Designing a minibinder against HndA

The surface that our binder covered was largely hydrophobic, built from helices, strands and loops, with polar side chains and exposed backbone among them. It belonged to HndA, a subunit of the NADP-reducing hydrogenase of Solidesulfovibrio fructosivorans.

Here was the target: MQNSTCQAVGECRVPEHAVLPQPLYREVVQFIESLPQKEGHLVTVLHKAQSVFGYLPIEVQQFVADHMEVPLAQVYGVVSFYTFFTMVPKGKYPISVCMGTACFVKGADKVVHAFKEQLKIDIGDVTPDGRFSIDTLRCVGGCALAPIVMVGEKVYGNVTPGQVKKILAEY

And here was the 76-residue starting binder: GEEELRRIPYLYHLREALRQLEEVRARKRRDPSMRFSKYERIGIRSILNHIRYLAEEAGEGEDLVRRGEEAVRELL

Predicted structure:
Amino acid sequence: MQNSTCQAVGECRVPEHAVLPQPLYREVVQFIESLPQKEGHLVTVLHKAQSVFGYLPIEVQQFVADHMEVPLAQVYGVVSFYTFFTMVPKGKYPISVCMGTACFVKGADKVVHAFKEQLKIDIGDVTPDGRFSIDTLRCVGGCALAPIVMVGEKVYGNVTPGQVKKILAEY
Amino acid sequence: GEEELRRIPYLYHLREALRQLEEVRARKRRDPSMRFSKYERIGIRSILNHIRYLAEEAGEGEDLVRRGEEAVRELL
């Protein structure tokens, strides 16, 4: 049983022997159960799963397929179609820096540079210990809060290069 | 401040999902013979539902939802 996951007909429980942490699977199950219906919400569930796990490896896709009661092939097709989804591991704490016009004018490029210098990686890379990755985003909105940085689900506004070390220390 | 920070991820992902739909529509306009597989059609509808979800969570974005609805009607 490579998936070691759902055994109940028409129902999927949290995998008892999953390699990935069981609390993360429970978080996704709770989200699915909060939806008014499963039909038509595959992308929303996959987005939640990616925010929880950081990426969508095949075992997470299988878990979602079982819980959404759809074929794995359908899930894989959606993951491949929607460019936001990735099957490639990101850092445990992915850093995303907004590079929209307002953020750029307020020094987002210097913030990116500070993250690169502190972590000793380039955009698109993961630190050797697997903790961080750096990416840039299109405009996220919120000009009054620029520059904006996201680390995982946490959002930082008015970020300066001098704050980068402090932000990283929180993780 | 705090409410503005809260809605940023929802609005960002809403715009990204809409951008993908509009890119698909642009490709179909360039090649009207383009057809979608069963799974691609399901994915397109699911992206629209995701756009609706994100707008509801943000408490705004009805104009973007309408644009997504128009794109899906043209695609499907």
């Amino acid at each position: 049983m490579q998936n070691s996951t759902c055994q109940a007909v028409g129902e999927c429980r949290v995998p008892e022997h999953a390699v990935l942490p069981q609390p993360l699977y429970r978080e996704v199950v709770q989200f699915i159960e909060s939806l008014p219906q499963k039909e038509g919400h595959l992308v929303t569930v996959l987005h939640k799963a990616q925010s929880v796990f950081g990426y969508l490896p095949i075992e997470v896709q299988q878990f979602v397929a079982d819980h959404m009661e759809v074929p794995l092939a359908q899930v894989y097709g959606v993951v491949s179609f929607y460019t936001f989804f990735t099957m490639v591991p990101k850092g445990k704490y992915p850093i995303s820096v907004c590079m929209g016009t307002a953020c750029f004018v307020k020094g987002a490029d210097k913030v990116v540079h500070a993250f690169k210098e502190q972590l000793k990686i380039d955009i698109g890379d993961v630190t050797p210990d697997g903790r961080f990755s750096i990416d840039t985003l299109r405009c996220v909105g919120g000009c009054a809060l620029a520059p904006i940085v996201m680390v995982g689900e946490k959002v930082y506004g008015n970020v300066t290069p001098g704050q980068v070390k402090k932000i990283l220390a929180e993780y | 401040g705090e409410e503005e920070l809260r809605r940023i991820p929802y609005l960002y992902h809403l715009r990204e999902a809409l951008r993908q739909l509009e890119e698909v529509r642009a490709r179909k306009r360039r090649d009207p013979s383009m057809r979608f597989s069963k799974y691609e059609r399901i994915g397109i509808r699911s992206i629209l539902n995701h756009i609706r979800y994100l707008a509801e969570e943000a408490g705004e974005g009805e104009d973007l939802v309408r644009r997504g609805e128009e794109a899906v009607r043209e695609l499907l």

The binder's helix 1 ran from target Leu145 and Val155 past Arg138 to Phe81, while helix 2 covered target Gln74, Phe81 and the region around Val43. Nothing was measured in a lab; every structure and effect came from a computer prediction. Each mutant was made from, and compared with, the best design so far, which I'll call the template.

1. With L5R and R19F, both in helix 1, predicted binding was essentially unchanged. Arg5 kept leucine's contacts with target Leu145 and Val155 and added a hydrogen bond to the Val155 backbone. Phe19 removed a positive charge beside target Arg138. Both looked chemically reasonable, but neither was carried forward.

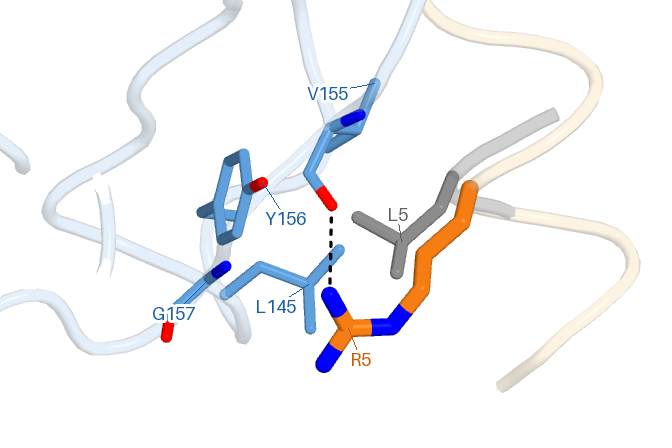
L5R beside target Leu145 and Val155, with the old side chain gray, the new one orange and target residues blue. In every panel, a dashed line is a polar contact in that particular model; a bond that most other predictions lack is treated as absent in the text.

2. P9I and R15Y, in the same helix, left predicted affinity about level. Ile9 kept proline's contact with target Met150 but lost Val155. Tyr15 hydrogen-bonded to target Arg138, where arginine had only grazed the adjoining loop. Gains and losses may have cancelled.

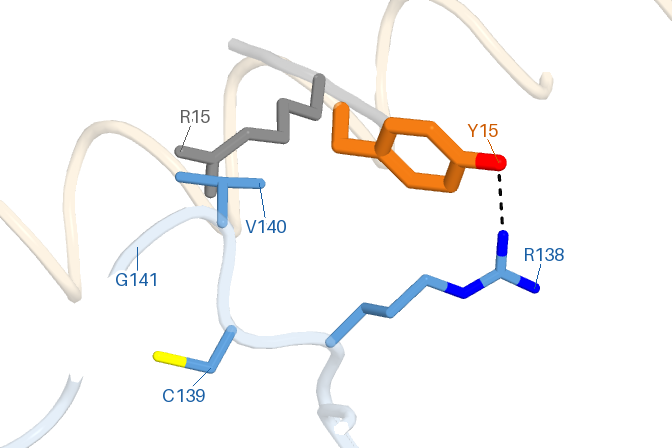
R15Y beside the target stretch from Arg138 to Gly141.

3. The mutant with R15H and G43F was predicted to bind about as well as the template. His15 met target Val140, and Phe43 filled space between helix 2 and target Val43, Val78 and Phe81. However, binder Glu16 lost its salt bridge to target Arg138.

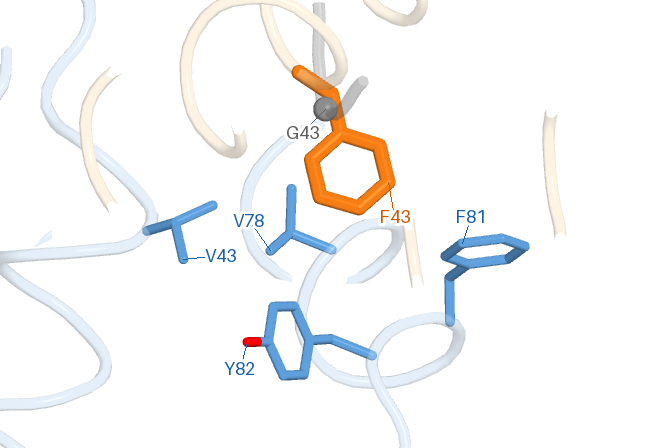
G43F among target Val43, Val78, Phe81 and Tyr82.

4. Y39L, in helix 2, reduced predicted binding. Tyrosine had lain against target Ala73 and Gln74, whereas leucine reached only Gln74. This was a single substitution, so it suggested that reaching Ala73 mattered.

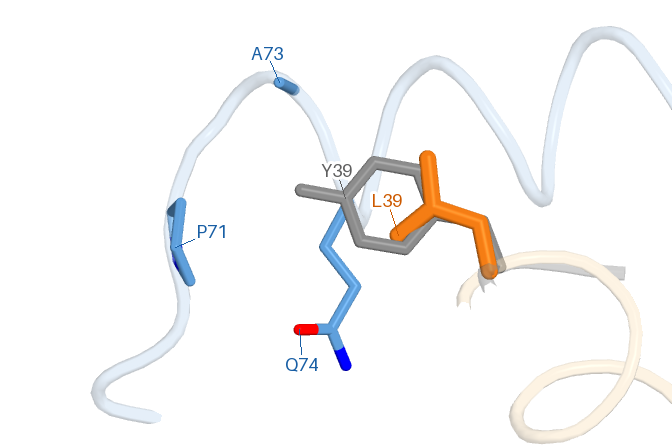
Y39L near target Pro71, Ala73 and Gln74.

5. A17M with S46H made little difference to predicted binding. Binder residue 17 traded target Tyr82 for Phe84. Binder Ser46 had hydrogen-bonded to the backbone of target Gly40, Leu42 and Val43; histidine kept the Leu42 bond and rested against the others.

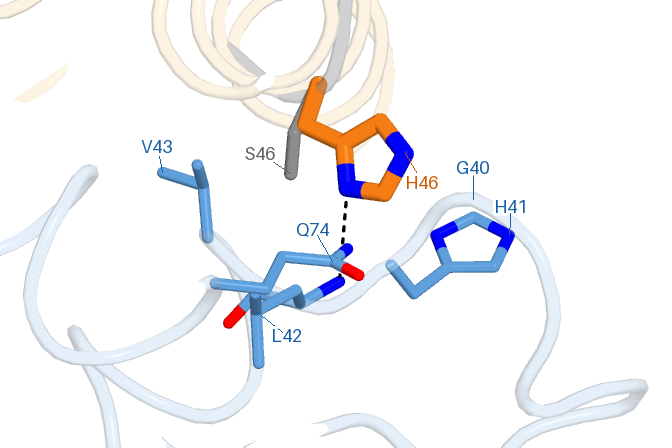
S46H beside target Gly40, Leu42 and Val43.

6. With Y12S, predicted affinity fell. The helix 1 tyrosine had spanned target Leu137, Arg138 and Val140, but serine touched only Val140, and binder Glu16 lost its salt bridge. Presumably serine was too small to replace a broad ring.

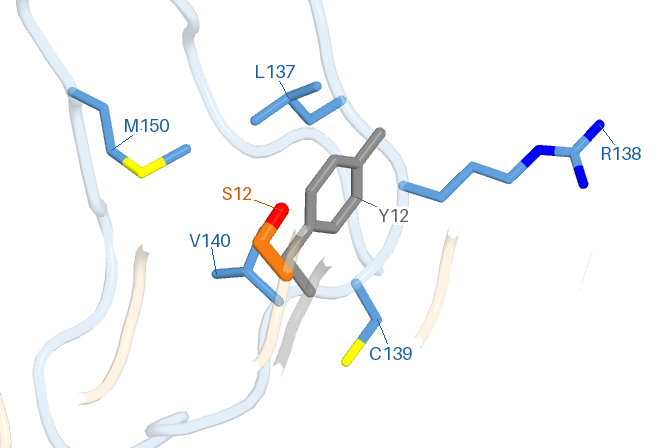
Y12S facing target Leu137, Arg138 and Val140.

7. G43A and S46E, both in helix 2, improved predicted binding, and this mutant became the template. Where glycine had scarcely reached the target, Ala43 nestled against Val78 and Phe81; alanine also generally stabilizes a helix better than glycine. Glu46 lay along target Gly40, Leu42 and Val43, retaining the hydrogen bond to the Leu42 backbone. Either substitution could have contributed.

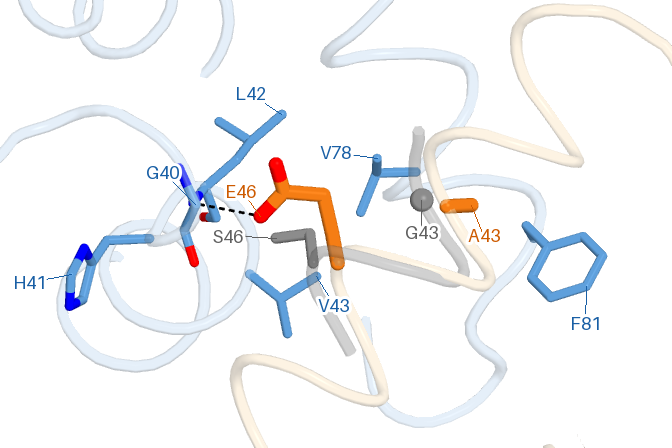
S46E and G43A with target Gly40, Leu42, Val43, Val78 and Phe81.

8. E46A left predicted binding about the same, so Glu46 stayed. Alanine touched only target Val43, giving up Gly40 and Leu42. Glutamate's extra contacts thus seemed dispensable, which pointed toward Ala43 in the preceding gain, although G43A was never tested alone.

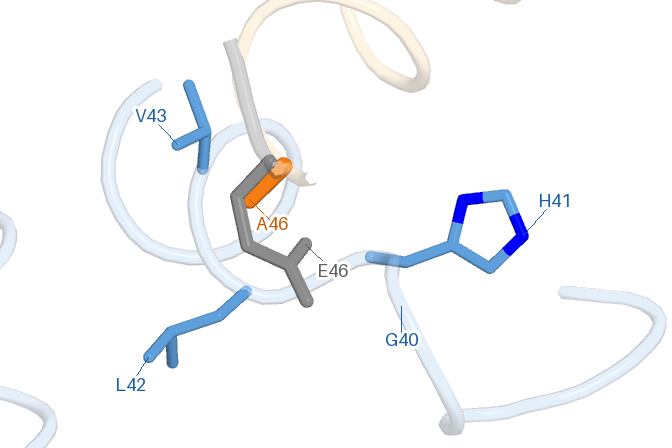
E46A beside the target stretch from Gly40 to Val43.

9. With R19E, predicted affinity rose slightly, giving us a new template. Binder Arg19 had placed a positive charge next to target Arg138, and glutamate formed a salt bridge there instead. Turning repulsion into attraction probably explained the small gain.

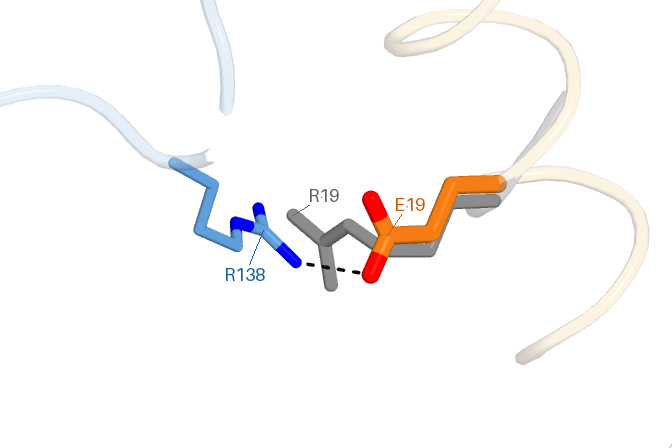
R19E opposite target Arg138.

10. The mutant carrying Y39Q and I47Y was expected to be a far weaker binder. Gln39 lost target Ala73. Binder Ile47 had sat against target Phe81 and Tyr82; the larger tyrosine left Phe81 and reached target Val43, His47 and Phe85, and the whole binder shifted. Crowding was plausible, but I couldn't separate the two substitutions.

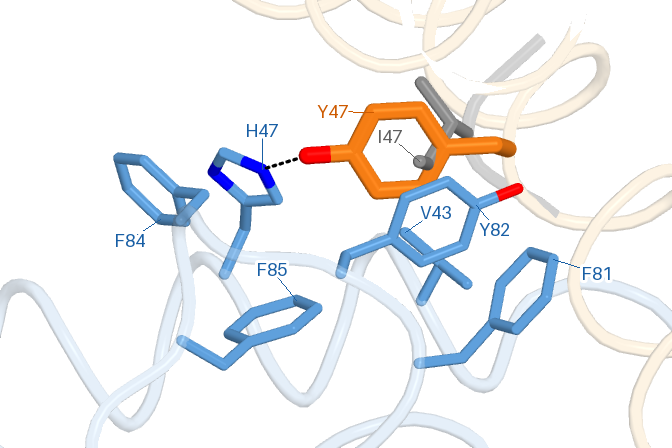
I47Y among target Val43, His47, Phe81, Tyr82 and Phe85.

11. After Y12H and H50F, predicted binding was essentially unchanged. His12 preserved contact with target Leu137 and Val140. Phe50, in helix 2, covered target Val43, Thr44 and His47 without histidine's hydrogen bonds, suggesting that a ring's shape could suffice at both positions.

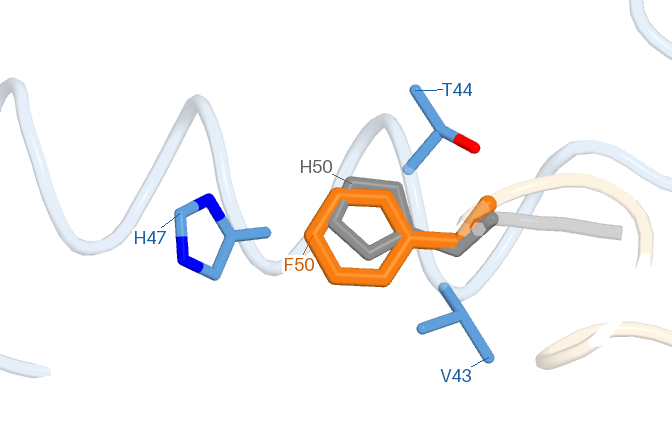
H50F against target Val43, Thr44 and His47.

12. Y12F left predicted affinity roughly where it was. Phenylalanine kept target Leu137 and exchanged Val140 for Met150, so tyrosine's hydroxyl appeared unnecessary on this hydrophobic patch. Binder Glu19 also lost its salt bridge, without evident net cost.

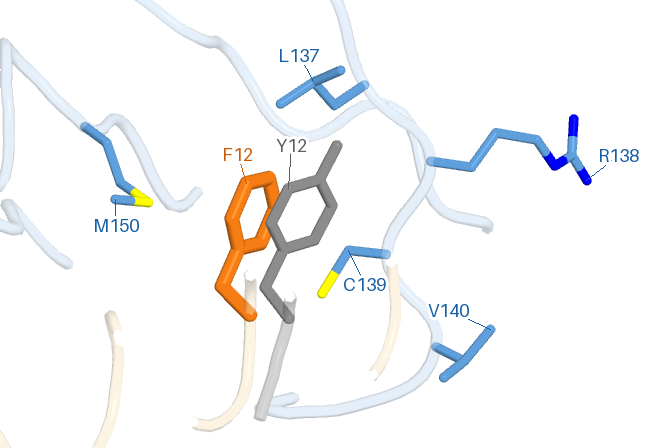
Y12F near target Leu137, Val140 and Met150.

13. With Y12V and E46W, the design was predicted to bind worse. Val12 touched target Leu137 and Met150, as phenylalanine had, but offered no ring. Trp46 lost target Val43 and the bond to the Leu42 backbone. Too little bulk at binder position 12, or too much at 46, could have been responsible.

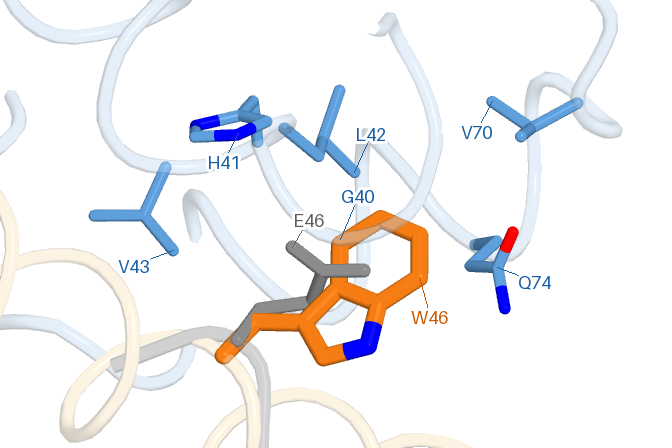
E46W beside target Gly40, Leu42, Val43 and Gln74.

14. R15V and N49L had no appreciable effect on predicted binding. Val15, like arginine, only brushed target Val140, and Leu49 took over asparagine's contact with target Gly40. Both positions seemed peripheral.

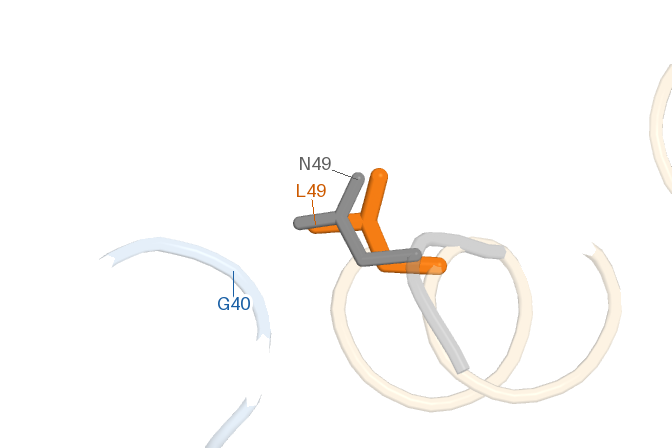
N49L next to target Gly40.

15. A17Y together with Y39T reduced predicted binding. Binder Ala17 had offered target Tyr82 a backbone hydrogen bond; tyrosine reached target Val43, Phe84 and Phe85 and bonded to target His47, which lost its bond to binder His50. Thr39 exchanged target Ala73 for Gly77. Either the added bulk or the loss of Ala73 might have hurt.

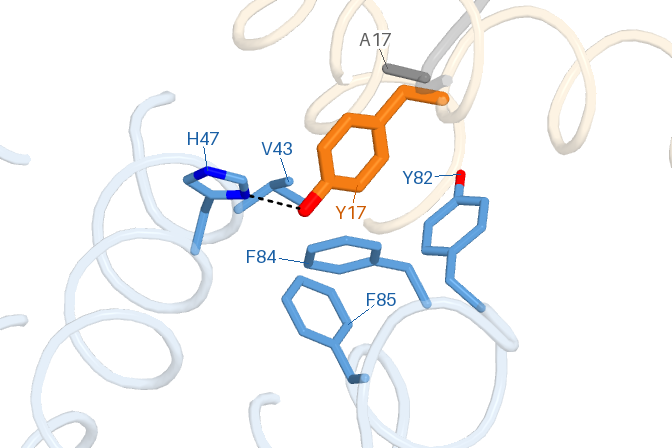
A17Y among target Val43, His47, Tyr82, Phe84 and Phe85.

16. For R15Y with Y53N, predicted affinity held about steady. The backbone of Tyr15 bonded to target Arg138. In helix 2, Asn53 replaced tyrosine's packing against target Thr44 with hydrogen bonds to Thr44 and the Gly40 backbone, while binder Glu46 lost its bond to target Leu42, perhaps an even trade.

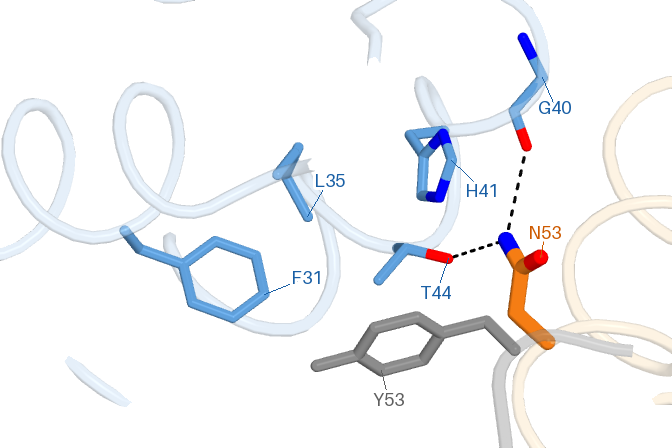
Y53N near target Phe31, Gly40 and Thr44.

17. The L5Y and Y53I mutant was expected to be neither stronger nor weaker. Tyr5 extended leucine's footprint to target Tyr156 and Gly157, and binder residue 53 moved from target Thr44 to His41. The wider coverage brought no net benefit.

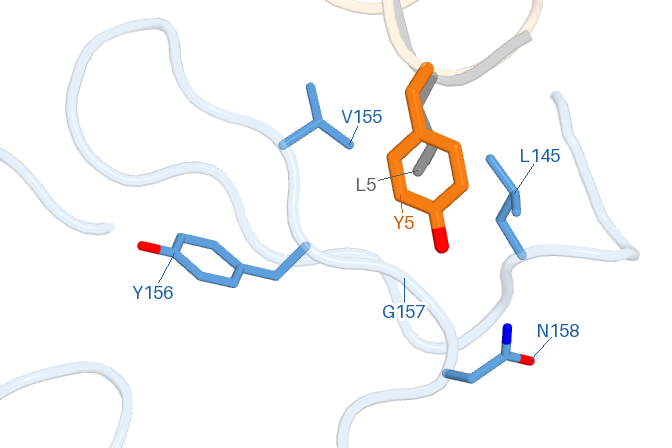
L5Y along target Leu145, Val155, Tyr156 and Gly157.

18. Q20F and E23K, in helix 1, improved predicted binding, and both entered the template. Binder Gln20 had touched target Tyr82 and hydrogen-bonded to Thr83. Phenylalanine lay across both and Phe81, which also gained contact with Phe36 in the binder's loop. Residue 23 made no lasting contact before or after, so aromatic packing was the likelier explanation, though it wasn't isolated.

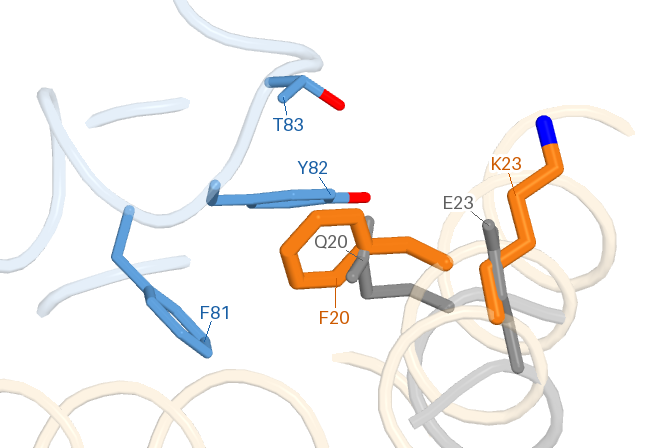
Q20F and E23K with target Phe81, Tyr82 and Thr83.

19. With P9S and Y39N, predicted binding was about unchanged. Ser9 only skimmed target Val155, where proline had rested. Asn39 replaced tyrosine's packing with a hydrogen bond to the backbone of target Ala73, consistent with that contact mattering more than the ring.

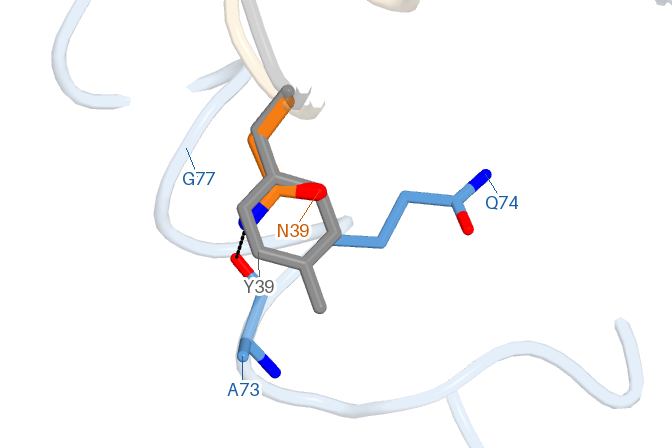
Y39N near target Ala73, Gln74 and Gly77.

The best design was therefore mutant 18, which carried R19E, Q20F, E23K, G43A and S46E. It was predicted to bind far better than the start, with a confidently modelled interface.

Its sequence was: GEEELRRIPYLYHLREALEFLEKVRARKRRDPSMRFSKYERIAIREILNHIRYLAEEAGEGEDLVRRGEEAVRELL

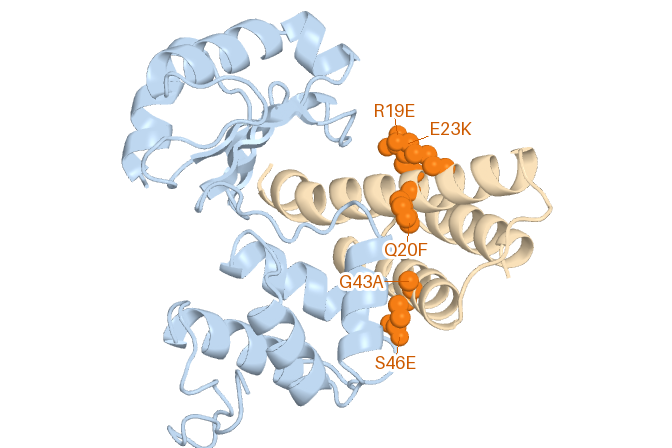
The final complex, with the target pale blue, the binder pale orange and side chains that differ from the start as orange spheres.

So what did this target want? The predictions favored hydrophobic packing around target Val78, Phe81 and Tyr82, supplied by binder Phe20 and a small Ala43, with Val24, Phe36, Ile44 and Ile47 alongside. They favored a ring at binder position 12, whether tyrosine, phenylalanine or histidine, and a side chain at 39 that engaged target Ala73. A negative charge at 19 helped slightly, although its salt bridge to target Arg138 was not a constant feature. Binder position 50 covered target Val43, Thr44 and His47 with either histidine or phenylalanine, while positions 5, 9, 15, 49 and 53 tolerated the changes tried.

The predictions disfavored serine at binder position 12 and leucine at 39. More tentatively, because these came in pairs, they argued against tyrosine at 17 or 47, tryptophan at 46, valine at 12, and glutamine or threonine at 39.